# Nanobody variants against a Kitasatospora activator domain

A surface built from helices and short loops poses a mixed chemical problem. Its nonpolar patches need covering, while any charged side chains or backbone groups buried alongside them need partners to replace the water they lose. Here that surface belonged to a bacterial transcriptional activator domain-containing protein from Kitasatospora indigofera, and the binder was a nanobody of 120 residues. All structures and binding outcomes below were computed, and none was measured.

Target sequence: MTCNDANFEHLAERGLPQGAAGVLDLEAALRLVRGKPFDGDAGAHTWAAPLVQTMNTKIVTVAHTIAFQRIQDEVLDIDAARHAISTGLDVEPAAEVLYRDWMRVEHRAGNPVALRQFIAQVRQMAAEMGFDDVQDKTEQLIQQLTTSRGTAKLR

Starting nanobody: QVQLQESGGGLVQPGGSLRLSCAASGSISSRNLMGWYRQTPGNQRELVATISSFGNTRYADSLKGRFTISRENAENTVYLQMNSLKPEDTAIYYCKYWDFSRGPGIDSYWGQGTQVTVSS

Co-folded model of the target and the binder:
Amino acid sequence: MTCNDANFEHLAERGLPQGAAGVLDLEAALRLVRGKPFDGDAGAHTWAAPLVQTMNTKIVTVAHTIAFQRIQDEVLDIDAARHAISTGLDVEPAAEVLYRDWMRVEHRAGNPVALRQFIAQVRQMAAEMGFDDVQDKTEQLIQQLTTSRGTAKLR
Amino acid sequence: QVQLQESGGGLVQPGGSLRLSCAASGSISSRNLMGWYRQTPGNQRELVATISSFGNTRYADSLKGRFTISRENAENTVYLQMNSLKPEDTAIYYCKYWDFSRGPGIDSYWGQGTQVTVSS
């Protein structure tokens, strides 16, 4: 565990319970994700695997939380939301929750081409990973966003 | 453009172990997954395990606990440690690489496969 890992955990623990007020701490935490967790870990890819999995889960949770709060903002900082989602997808490219977040960002931003692209990508990801279909939540969101444009309120 | 080279297959007795390796070379993306599938004659390839460049793993439910996937990023190499092998694990094992960084689609690449045979 590196110094950046401990700093990440501190900022995440402080920011996660605070909703919108915690977003700046969470974004600061995410900026510490510059490379792979435990990257200097003496090449110990098997003995460190549980610690790596735990840290990666936290990174994805932080990314999702930032995106969720930014999507709720009165003025959407599109780039901040995209950056958070992209960082989380670097860690776990199969994280459907982050695809849902990205679809919400692009829908709210009025980007129907990007929205269709992420819908196609999440469906291909599910097929490639051996899932039968995307999760029910993802399918429901796709239907909501492709039949309700621009005025739908997201929860 | 990614090339995959598998190794480590072979003949092993029931209860034995094997370690498969797959080295990726070429245009390695920043957002990728690597993993293993297996295939018996007349059946579709089935997912065994995947691992991201950050070390996040997924396993087929039926294989969890006996197989471990790991990754050495300096060499872009993934490993599949297979323990407590059973005759039903006999299959061709294929390495797969997914590139998530290129536009709306996901590009994927397969290795040539390596035979694993579990027989007394």

Residues are numbered sequentially along each chain, without an antibody numbering scheme. Every mutation was in the nanobody, and each variant was compared with the template, meaning the best design up to that point.

## T57F

T57, in CDR2, hydrogen-bonded to target Q53 through both its side chain and its backbone. With phenylalanine there, the variant was predicted to bind more tightly and became the template.

F57 kept the backbone bond and laid its ring against target A49 and Q53. In this setting, the added nonpolar contact apparently outweighed the loss of the hydroxyl.

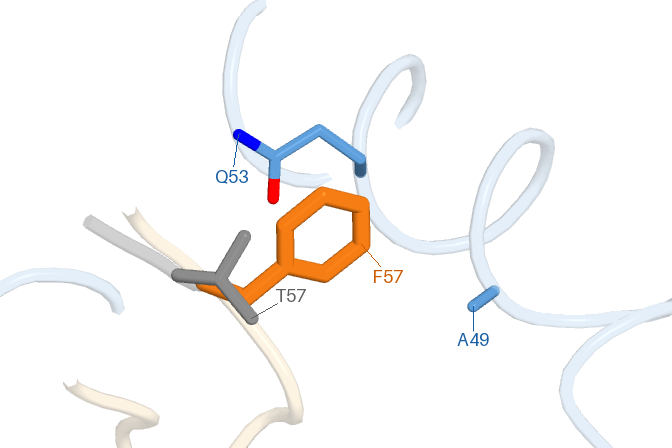
T57F beside target A49 and Q53, with the old side chain in gray, the new one in orange and target residues in blue. Dashes in these pictures mark polar contacts in a single prediction; the text follows the consensus of the predictions, so the two can differ.

## L33I/F54Y

L33, in CDR1, touched target M129. In CDR2, F54 rested among target V33, K36, P37, D90 and V91, with a backbone hydrogen bond to target N56. Predicted affinity fell with the pair of mutations, and the template stayed.

I33 reached target P93 as well as M129, while Y54 kept the old contacts except V33. Binder T50 and R58 gained contact with target M129 and F131, respectively, but binder K96 lost its bond to the backbone of target E128. That loss may have mattered, although these mixed changes did not single out either mutation.

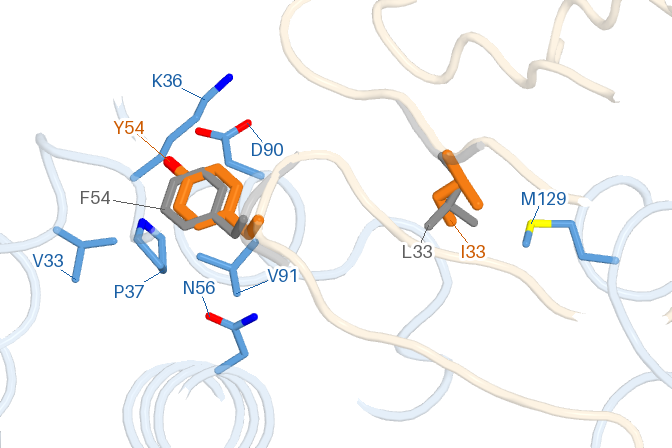
L33I and F54Y with target V33, K36, P37, N56, D90, V91 and M129.

## S52A

The side chain of CDR2 residue S52 hydrogen-bonded to the backbone of target V91. Changing it to alanine was predicted to impair binding severely, and the mutation was dropped.

The variant could not be placed reliably on the target. Since alanine differs from serine only by the hydroxyl, that group probably helped fix CDR2 against the target loop.

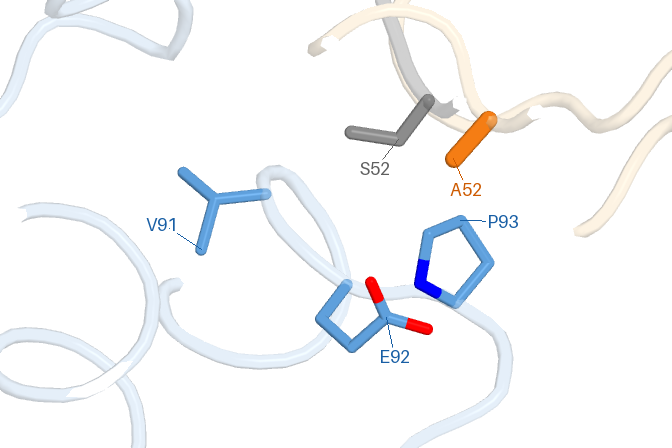
S52A near target V91, E92 and P93.

## K96R/P104V

Both positions lay in CDR3. K96 formed a salt bridge with target E128 and bonded to its backbone, while P104 leaned on target Q117. The modelled interface deteriorated sharply, so neither mutation was kept.

No dependable binding geometry emerged. Arginine preserves charge but changes its reach and shape, and valine removes proline's restraint on the loop. Either could have been responsible.

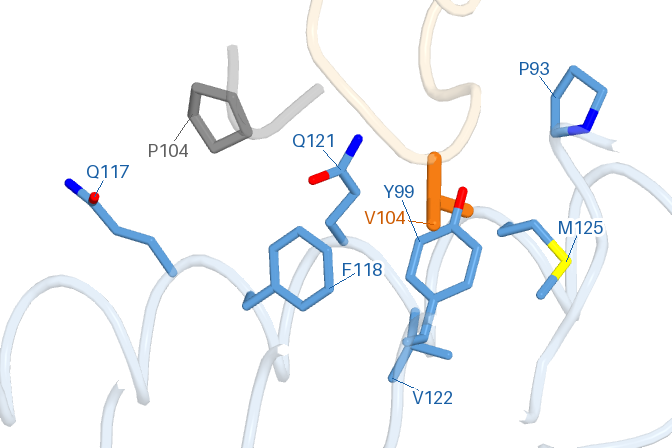
P104V laid onto the template's pose, near target P93, Y99, Q117, Q121 and M125.

## F54Y/W98F

F54 still occupied the patch around target P37 and V91, and W98, in CDR3, covered target E128 and M129. This combination was predicted to improve binding, and both mutations entered the template.

Y54 touched target G35 in place of V33, and F98 retained the tryptophan's partners. Framework residue Y37 gained contact with target M129, including a bond to its backbone, and binder T50 also met that methionine. The smaller ring at 98 may have let these neighbors close in. F54Y had now appeared in both a loss and a gain, so its own contribution remained uncertain.

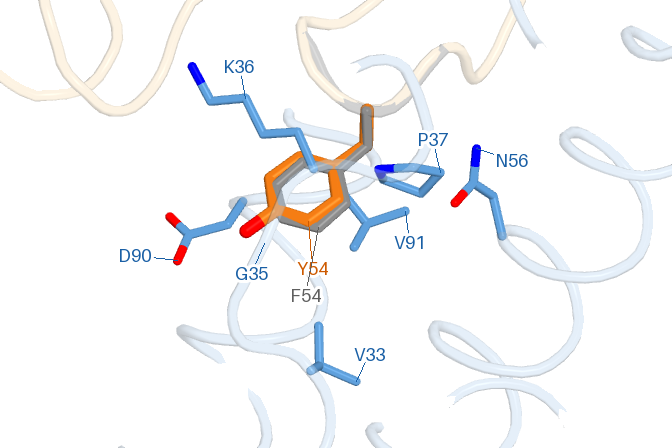
F54Y with target V33, G35, K36, P37, N56, D90 and V91.

## N32M/Y54D/R58Q

N32, in CDR1, only grazed target P93. Y54 filled its patch beside target P37, and R58, in CDR2, made a salt bridge with target E92 and touched F131. The triple variant was predicted to bind much more weakly and was set aside.

The nanobody shifted position. D54 bonded to target Q135, binder S53 bonded to target E96, Q58 had no stable partner, and M32 remained marginal. The bond from binder S52 to target V91 disappeared. Replacing a ring with a carboxylate near target D90 plausibly disfavored the original arrangement, though the lost salt bridge could also have contributed.

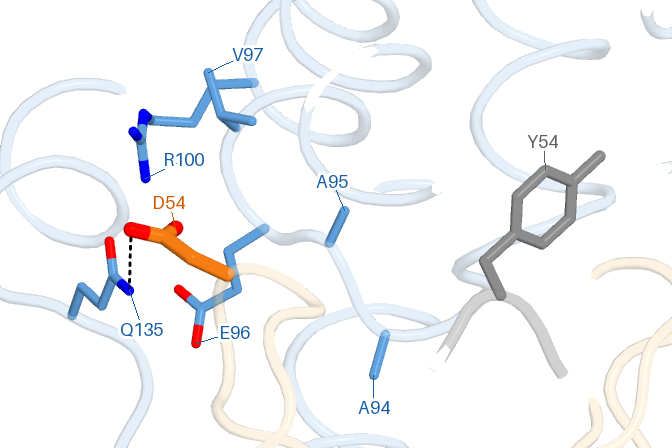
Y54D with the old binder laid onto the new pose, near target A94, E96, R100 and Q135.

## F100R

F100, in CDR3, lay against target P93 and M125. Predicted affinity fell steeply with arginine in its place, leaving the template unchanged.

The prediction gave no trustworthy pose. Proline and methionine offer nonpolar surfaces that suit a phenyl ring but would do little to compensate a buried charge.

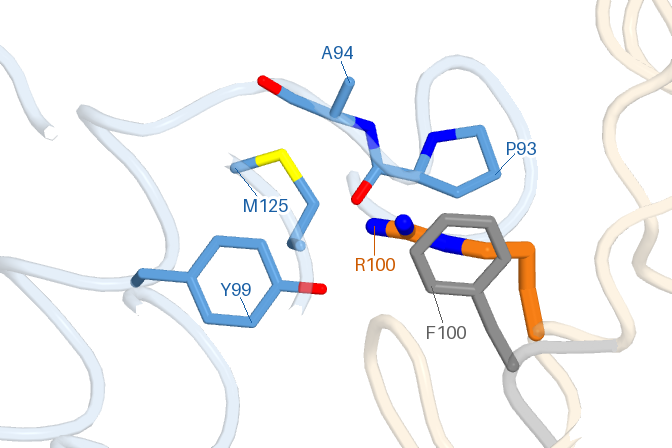
F100R laid onto the template's pose, near target P93, A94, Y99 and M125.

## F100L

The same ring, spanning target P93 and M125, was next exchanged for leucine. Binding was predicted to be far weaker, and F100 was retained.

Again the complex had no well-defined arrangement. Because leucine is uncharged, charge alone could not explain both results at this position. The site seemed to need the size or flat face of phenylalanine.

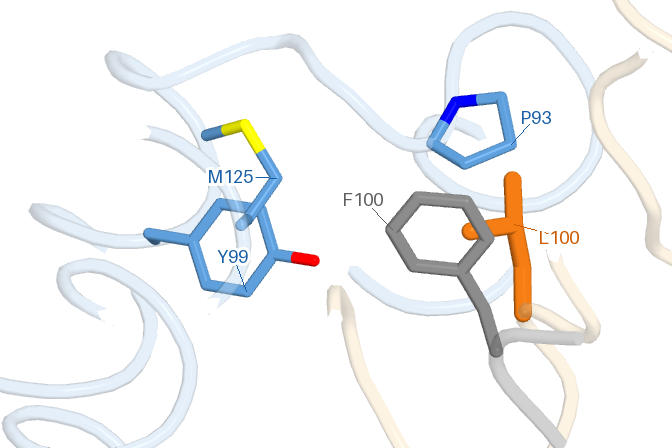
F100L laid onto the template's pose, near target P93, Y99 and M125.

## R31I

R31, in CDR1, formed a salt bridge with target D90, bonded to the side chain and backbone of S86, and lay along L89 and P93. Isoleucine was predicted to impair binding heavily and was not adopted.

No convincing pose was found. A short, branched hydrocarbon could supply neither arginine's reach nor its charged, hydrogen-bonding tip, which probably accounted for the result.

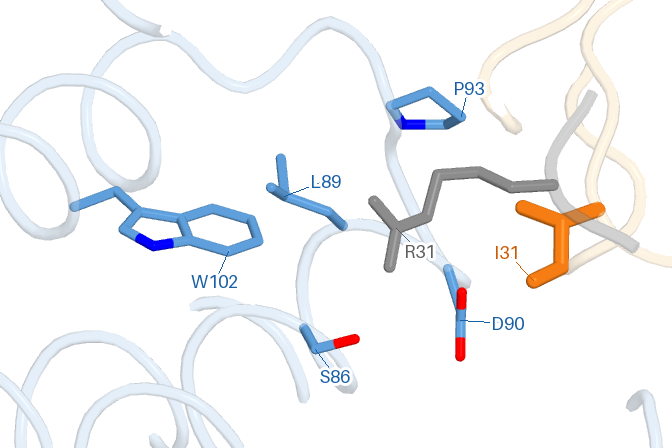
R31I laid onto the template's pose, near target S86, L89, D90, P93 and W102.

## R31Y/L33R

R31 held its network around target S86 and D90, while L33 touched target P93 and M129. With both replaced, the modelled interface deteriorated badly, and the template stood.

The binder's placement was too uncertain to assign contacts. Tyrosine could not reproduce the salt bridge, and arginine at 33 would bring charge to a nonpolar patch. Losing R31 might have sufficed, so L33R could not be judged separately.

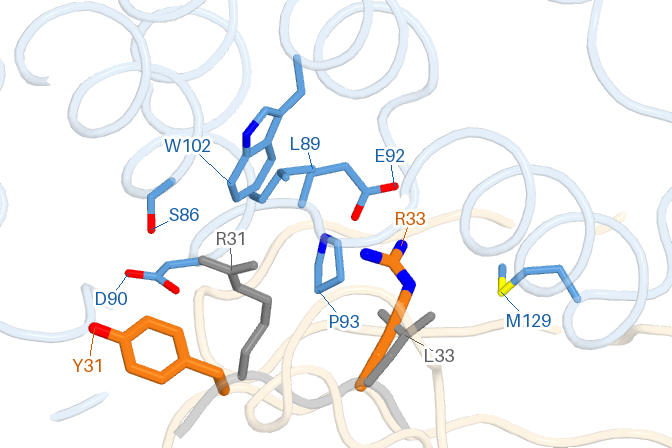
R31Y and L33R laid onto the template's pose, near target S86, L89, D90, E92, P93 and M129.

## N56T/R58Y/D99S

Binder N56, in CDR2, touched target N56 and E92. R58 paired with target E92 and contacted F131, whereas D99, in CDR3, had no consistent partner. Predicted affinity rose, and all three mutations were carried forward.

T56 hydrogen-bonded to target N56 and the backbone of V91 while staying against E92. Y58 merely brushed target F131, and S99 remained unengaged. Binder G103 gained a backbone bond to target Q121, and binder L33 lost contact with M129. The threonine's bonds offered a plausible explanation, as did removing a negative charge near an acidic surface, but neither was tested alone. The salt bridge from position 58 was evidently dispensable in this combination.

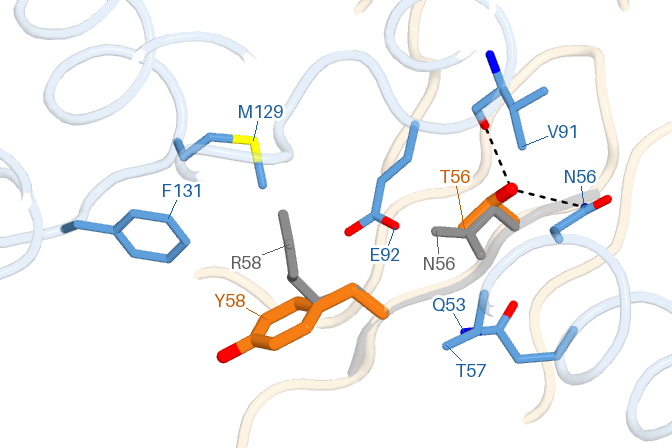
N56T and R58Y with target Q53, N56, V91, E92, M129 and F131.

## F57R

F57 rested on target A49 and Q53 and bonded to Q53 through its backbone. Arginine left predicted affinity essentially unchanged, so the template kept phenylalanine.

R57 preserved the backbone bond and the A49 contact, although binder P104 lost touch with target Q117. The tolerance for such different chemistry suggested a position that depended mostly on its backbone.

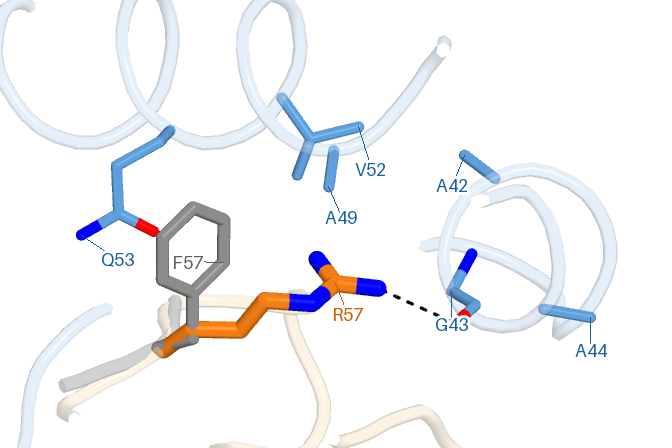
F57R near target G43, A49, V52 and Q53.

## F98Y/I106Q

In CDR3, F98 covered target E128 and M129. I106 lay along target Q121, Q124 and M125, with a backbone bond to Q124. The variant was predicted to bind far more weakly and was discarded.

Y98 touched target Q124 and E128 but no longer M129, and Q106 made no lasting contact. Binder Y58 reached target M129, but binder Y37 lost its hold there and R31 left target P93. Added polarity probably unseated CDR3 from the helix, though the two mutations were not separated.

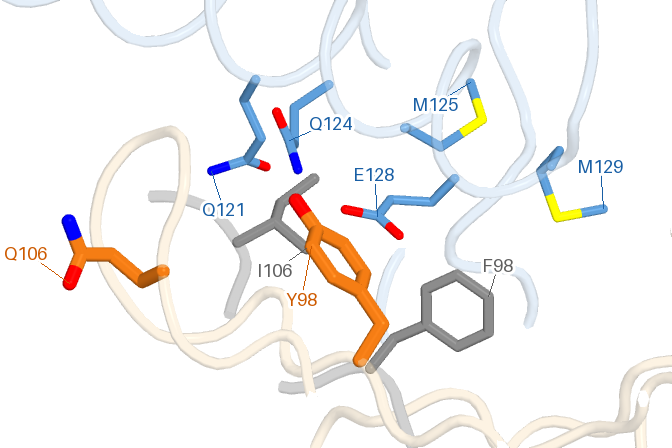
F98Y and I106Q with target Q121, Q124, M125, E128 and M129.

## T50H/Y54V/F98H

T50, in CDR2, touched target M129, and F98 covered E128 and M129. Y54 contacted target K36, P37, D90 and V91. Together the mutations were predicted to impair binding greatly, and none was retained.

H50 only skimmed target A94 and M129, and V54 lost K36 and D90. H98 kept its partners and added a bond to the E128 backbone, yet binder F100, G103 and P104 lost their contacts with target M125, Q121 and Q117, respectively. Reduced coverage at 54 and a loosened CDR3 likely outweighed the gains.

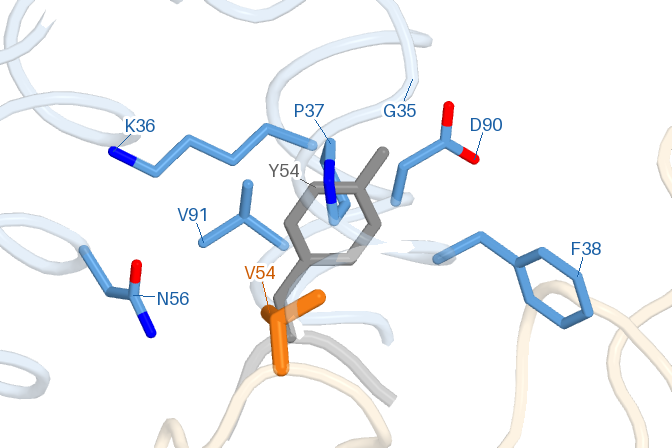
Y54V near target G35, K36, P37, N56, D90 and V91.

## F57T

This mutation restored the starting threonine in place of the ring that touched target A49 and Q53. The modelled interface was about as good as before, and the template stayed.

T57 bonded to target Q53 through both backbone and side chain. The earlier advantage of phenylalanine was no longer evident, perhaps because the intervening mutations had secured CDR2 in other ways.

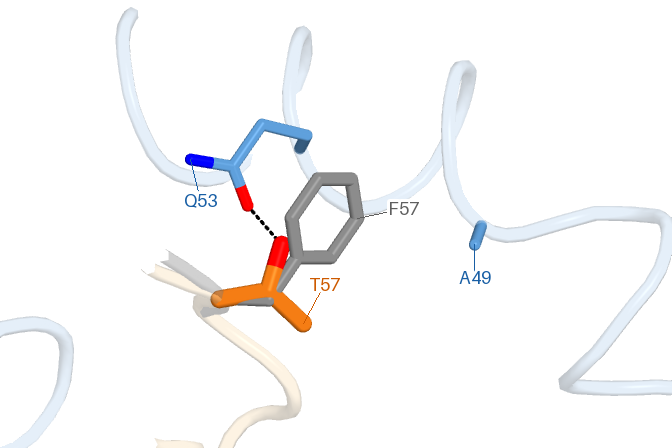
F57T beside target A49 and Q53.

## The final design and the target's preferences

The best design carried F54Y/N56T/T57F/R58Y/W98F/D99S. It was predicted to bind much more tightly than the starting nanobody, with a confidently modelled interface.

Final nanobody: QVQLQESGGGLVQPGGSLRLSCAASGSISSRNLMGWYRQTPGNQRELVATISSYGTFYYADSLKGRFTISRENAENTVYLQMNSLKPEDTAIYYCKYFSFSRGPGIDSYWGQGTQVTVSS

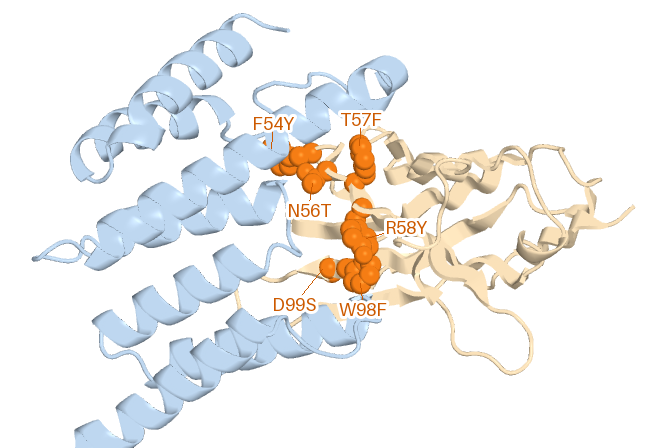
The final complex, with the target in pale blue, the binder in pale orange and side chains that differ from the start as orange spheres.

The predictions most clearly favored three binder residues, each tested by single mutation: R31 for its long, charged reach to target S86 and D90, S52 for its hydroxyl at the backbone of target V91, and F100 for its ring against target P93 and M125.

Combined mutations gave less direct support for an aromatic residue at binder position 54, threonine at 56, and nonpolar F98 and I106 along the helix bearing target M125 and M129. The favored designs also kept K96 paired with target E128, P104 against Q117, and Y37 and T50 around M129. Binder position 57 accepted phenylalanine, arginine or threonine in the final background, always bonding to target Q53 through its backbone.

The predictions argued against removing the polar anchors at 31 and 52 or replacing the ring at 100, even with leucine. More tentatively, they disfavored small or acidic residues at 54 and added polarity at 33, 98 and 106.